User: How can a small protein grip a site made of a strand's backbone, greasy helix side chains and a few charged loops? The target is Tas, an aldo/keto reductase family oxidoreductase from Pseudomonadota.

Target: MHWPDRKTNFFGVLGYTHDPDDQAVEIEETLSVLGDLVKAGKIRHFGLSNETPWGTQRFLHLAETLDLPRAVSIQNPYNLLNRTFEVGLAEIAIREQIGLLAYSPLAFGVLAGKYLDGARPADGRLTLFERFQRYNNPQAVTATAKYVALAREHGLDPSQMALAYVTSRPFVTSNIIGATKLDQLKINLESIAVTLSDEVIAGIEAIHTTQPNPAP

Starting minibinder: HHSLEIYPEGNYVILVDLDGKYPDVEIKIPNADDDSKIIMVAYLDDEEEGLSMVVVAVRKGDEIKLYIFEN

A model of the two together, with the target as the first chain:
């Protein structure tokens, strides 16, 4: 599933605003259709995508009570600038064993530091420009600079620190990360071997405390 | 130039073209079992060099194996 059909908060918005005119398809109806597809052998499993804590538990509850297929994973954004998954979803992921497939772990390259100092790389400018607006607020810029500085103080590549942090989280199953150049792909893959010291992790948490979720 | 969702699922990785232009691609990870964990799916889409690949990192115990899939 790609996004919930019901109206809920999107990228760049932390708060929930209810729309009383929401005419979304009921989760029970969606799950029933998925159950039919599993029973017909057209799919083996399904995962959730961009779901909320309430929606995730609703799927899990209905699967149990109606004897329908259980979601096996959840694919949501998760990175140093957007840790909103930790609020409500991380506990569900651990307790219900529905692990996070983290996407955008580098916030589309922002956490690599390539946009600091007003730099604007030429690659993918149209797509990156739209996504960059989400990360161009003062709080996100300040937090990014602090994460990059922290990584460099400890001799770490900023991209690898960001990726290793996500990989280290107990509710994360996999990092899903893209690159447009082979050198970047290699850096991303090498992050698997990076282990963050307690001092680096404490530094990450200190930055998060002052700038929590500046780019949700 | 196309939207791609990547779904690691047991010993498979499923590539879904969200634009609907191409059919789903299912990639089977060799020698995967219940003890194997897909810990990263890294993809490259370098339009300038015309190079596309998906690399799946699988951890089993102390060992990490990289499976490279090129188009």

Advisor: It has to satisfy backbone hydrogen bonds while covering nonpolar surface. Here binder residues 39–45 pair with target N175–A179, and nearby side chains meet target helix residues L185, L189 and I192. All structures and binding outcomes here are computed, not measured.

User: Does L18V/E26Q/Y43S/A57G improve binding? Binder E26 forms a salt bridge with target R44, Y43 lies against target I177 and G178, and L18 and A57 graze target H2 and I192.

Advisor: No, predicted binding is on a par. The salt bridge and ring contacts disappear, but S43 keeps the backbone hydrogen bonds, which may matter more.

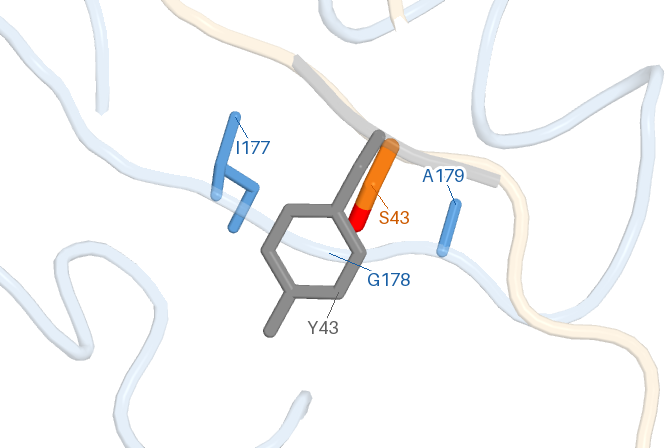
Y43S beside target I177, G178 and A179, with the old side chain gray, the new one orange and target residues blue. Here and below, any dashes link polar atoms that lie close in one sampled model; some don't hold up in repeat predictions, and the text doesn't count them.

User: Does E9K/I39L/Y43W/D45E reduce affinity? Binder E9 touches target H45, I39 touches target I192, and I39, Y43 and D45 all join the strand pairing.

Advisor: No, computed affinity seems steady. W43 adds contact with target I176, L39 loses target I192, and the pairing survives.

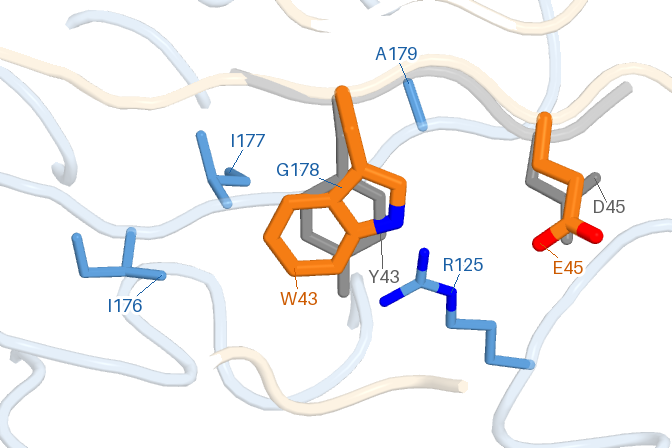
Y43W and D45E with target I176–A179.

User: Should I expect E5Q/Y12R/Y43R/L44K to change binding? Binder E5 brushes target H2 and S49, Y12 meets target R44, Y43 covers target I177 and G178, and L44 touches target A179–L182 and L185.

Advisor: It should leave binding intact. R12 sits near the like-charged target R44, and the binder's salt bridges to target K181 vanish, apparently at little net cost. K44 still reaches target T180–L182, perhaps through its hydrocarbon stem.

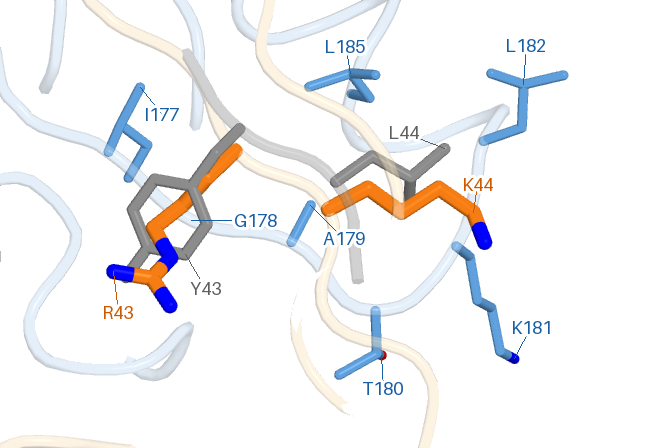
L44K and Y43R with target I177–L182 and L185.

User: Is D45Q an improvement? Binder D45 ends the pairing strand, bonded through its backbone to target A179.

Advisor: Yes, predicted binding improves, and this becomes the working design. Q45 keeps that bond while its neighbours lose some contacts, so the contacts don't explain the gain. Removing a negative charge might help.

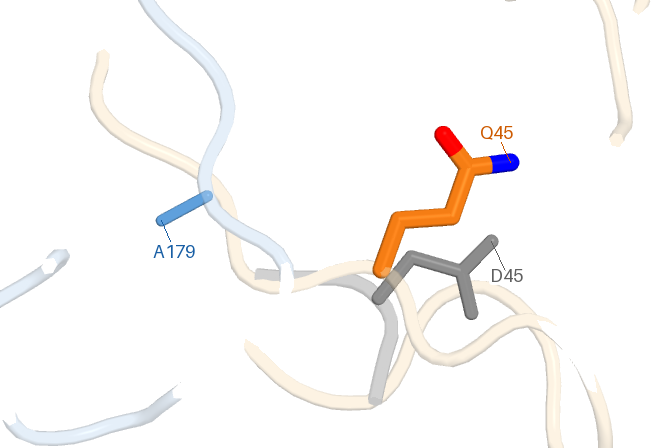
D45Q beside target A179.

User: Does E5Q/I6V/M40K/A57L weaken the working design? Binder E5 hydrogen-bonds to target H2, I6 meets target Q75 and I176, M40 nestles among target N175, I177, L189 and I192, and A57 skims that same I192.

Advisor: Yes, predicted affinity falls sharply, and no reliable bound arrangement emerges. Burying lysine's charge in methionine's greasy niche is a plausible cause, though the other mutations may contribute.

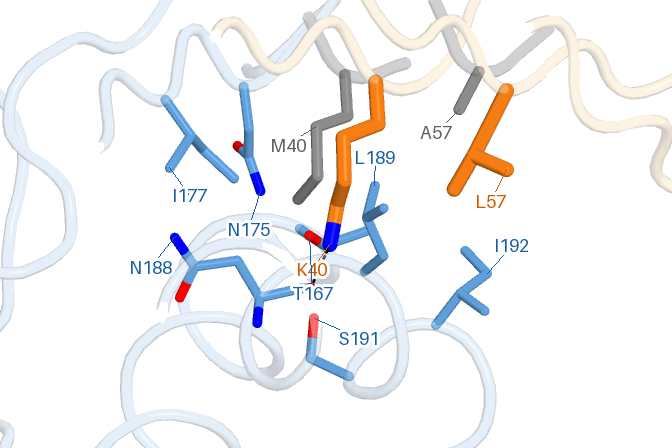
M40K and A57L with target N175, I177, L189 and I192.

User: Would P8Q/I39S/A42V/L44Y leave binding intact? Binder P8 rests on target L101 and I176, I39 on target I192, A42 on target L189, and L44 on target T180–L182.

Advisor: It is predicted to change for the worse, with the binder's placement uncertain. Polar groups at 8 and 39, or crowding at 42 and 44, could be responsible.

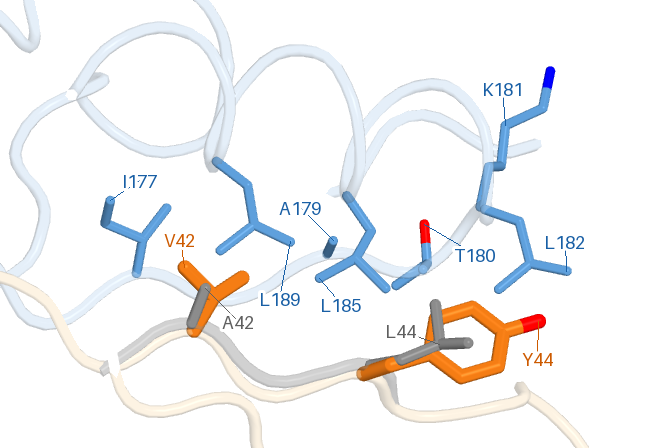
L44Y and A42V with target I177, A179–L182, L185 and L189.

User: Does V41I bind better? Binder V41 pairs with target N175 and I177 and touches target I176.

Advisor: No, modelled binding is comparable. I41, another strand-friendly branched residue, preserves the pairing. Binder positions 8 and 41 lose contact with target I176, while binder E9 gains a salt bridge to target R44.

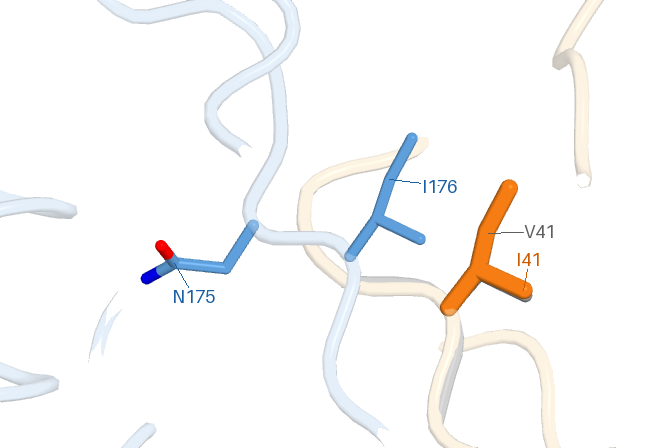
V41I beside target N175 and I176.

User: Does Q45G cost affinity? Binder Q45 holds target A179 through its backbone.

Advisor: No, expected affinity holds. Glycine makes the same bond, suggesting that glutamine's side chain adds little and that shedding aspartate accounts for the earlier gain.

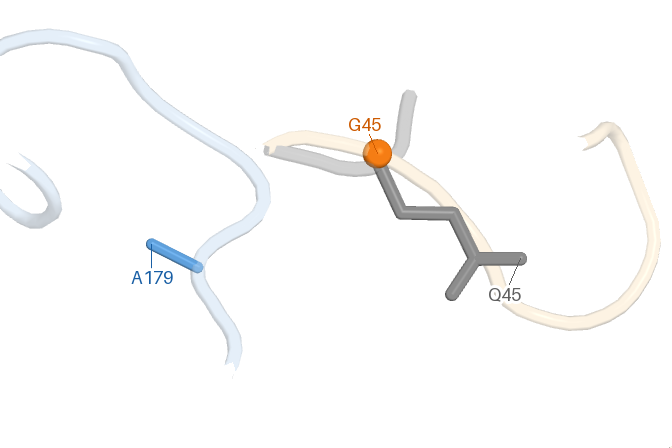
Q45G beside target A179.

User: Will I64W alter binding? Binder I64, on another strand, leans against target I192.

Advisor: Predicted binding stays about the same. Tryptophan touches that residue too, and its extra bulk finds no new partner.

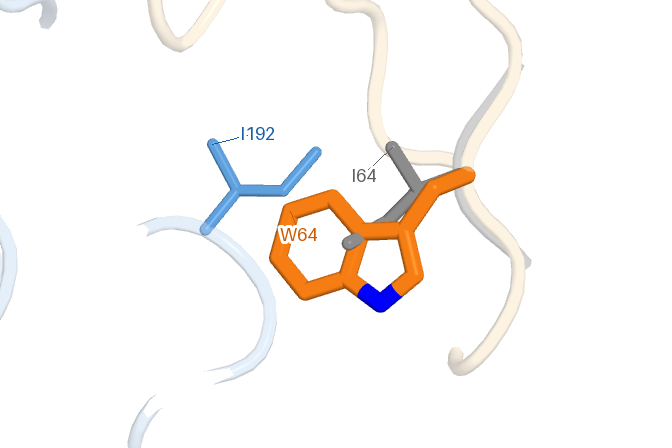
I64W beside target I192.

User: Does L44D help? Binder L44 lies along the target's T180, K181 and L182.

Advisor: No, computed binding declines. Of those contacts, aspartate retains only L182. A short carboxylate probably lacks the nonpolar reach that leucine, or lysine's stem, supplies.

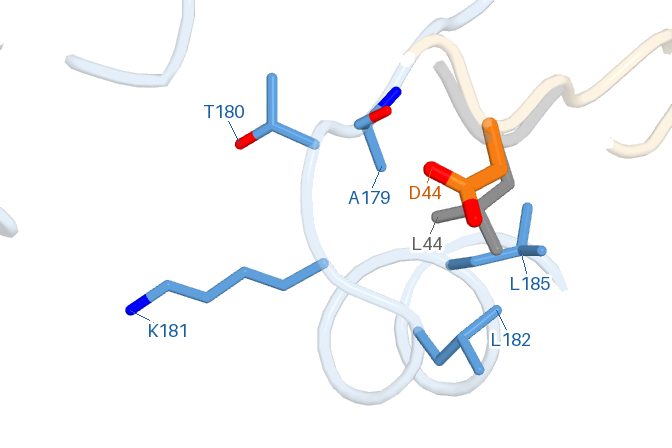
L44D with target A179–L182 and L185.

User: Does P8F/E49G/M53L/I64N lower affinity? Binder P8 contacts target L101 and I176, loop residue E49 has no lasting partner, M53 grazes target L185, and I64 meets target I192.

Advisor: No, predicted affinity rises greatly, making this the working design. F8 lies against target L101 and S174, L53 settles onto target L185, and N64 still touches target I192. Binder E9 also forms a salt bridge with target R44, and binder K37 bonds to the backbone of target V172. Better nonpolar fit may explain the gain, but no single mutation can be credited.

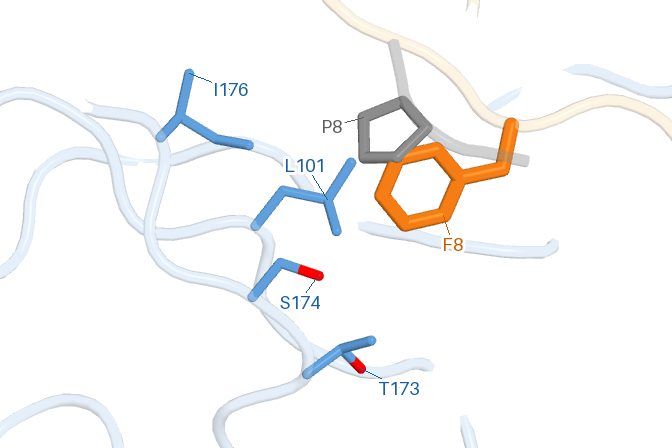
P8F with target L101, T173, S174 and I176.

User: What should I expect from E9W/L18T/Y43L/Q45P? Binder E9 has that salt bridge, L18 touches target H2, Y43 covers target I177 and G178, and Q45 bonds to target A179.

Advisor: A large predicted change for the worse. The salt bridge and ring contacts go, as do binder K37's contacts, and P45 loses the backbone bond. Proline has no amide hydrogen and constrains the chain, so it may disrupt the pairing, though it isn't tested alone.

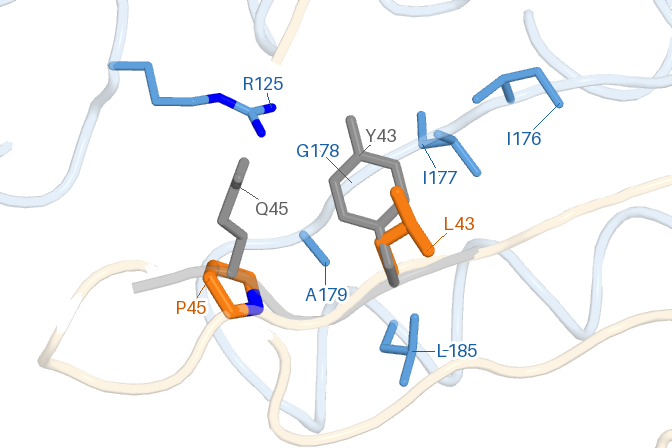
Y43L and Q45P with target I176–A179 and L185.

User: Does E9D improve on the working design? It shortens the binder side chain paired with target R44.

Advisor: No, predicted binding is level. D9 keeps the salt bridge and adds hydrogen bonds to the backbone of target R44 and H45, without evident benefit.

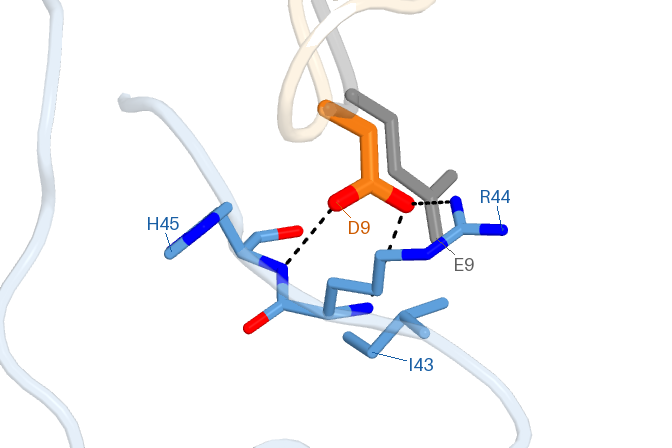
E9D with target I43, R44 and H45.

User: Does F8Y/E9V/L44I/L66M reduce affinity? Binder F8 touches target L101 and S174, E9 pairs with target R44, L44 meets target T180 and K181, and L66 brushes target L189 and I192.

Advisor: No, modelled affinity seems unchanged. Y8 adds a hydrogen bond to target S174, I44 reaches target L182 and L185, and M66 sits closer to the target helix. V9 gives up the salt bridge, which appears dispensable in this combination.

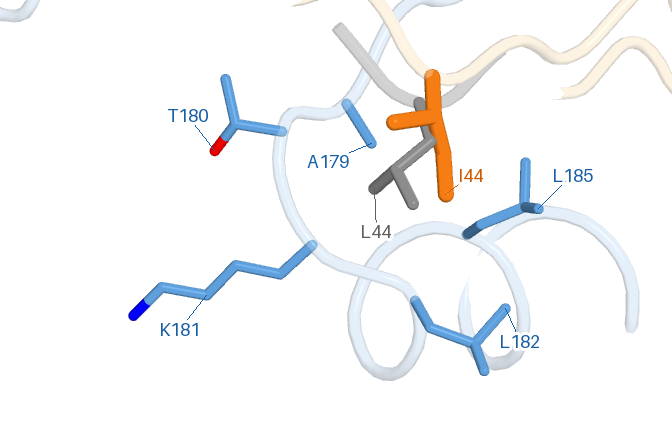
L44I with target A179–L182 and L185.

User: Would E9D/V41N/L53A/A57S change binding? Binder E9 pairs with target R44, V41 lies mid-pairing against target I176, and L53 and A57 cover target L185 and I192.

Advisor: Yes, predicted binding is far worse, with no dependable docking position. E9D is tolerated alone, so suspicion falls on the others, which shrink nonpolar side chains or make them polar. Asparagine also suits strands less well than valine.

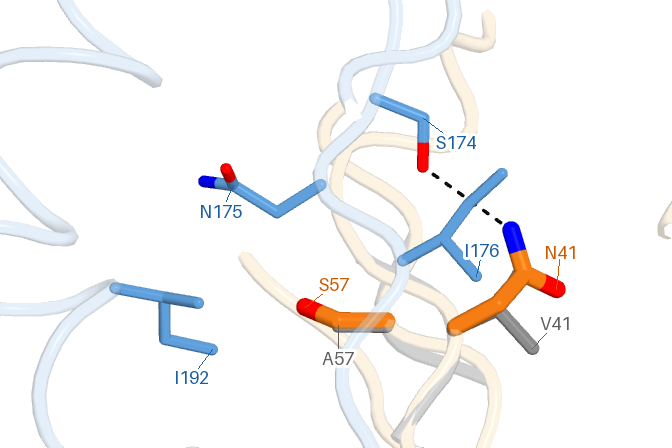
V41N and A57S with target S174–I176 and I192.

User: Which design comes out best, and what does this target want?

Advisor: The best carries P8F/D45Q/E49G/M53L/I64N. It is predicted to bind far better than the start, with a confidently modelled interface.

Final binder: HHSLEIYFEGNYVILVDLDGKYPDVEIKIPNADDDSKIIMVAYLQDEEGGLSLVVVAVRKGDENKLYIFEN

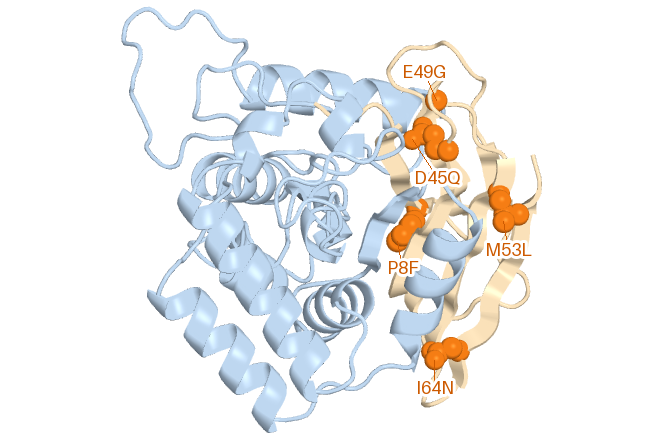
The final complex, with the target pale blue, the binder pale orange and side chains that differ from the start as orange spheres.

The predictions favor unbroken backbone pairing from binder positions 39, 41, 43 and 45 to target N175, I177 and A179, with valine or isoleucine at 41 and glutamine or glycine at 45. They also favor nonpolar cover for the target helix from binder I39, M40, A42, L53, V55 and A57, an aromatic ring at 8 against target L101, and hydrocarbon reach at 44, though support for most of these comes from contacts and combined mutations.

Binder positions 9, 43 and 64 accept varied side chains, and salt bridges seem secondary. Avoid aspartate at 44 or 45. With less certainty, avoid proline at 45, charge at 40, and polar replacements at 39 and 41.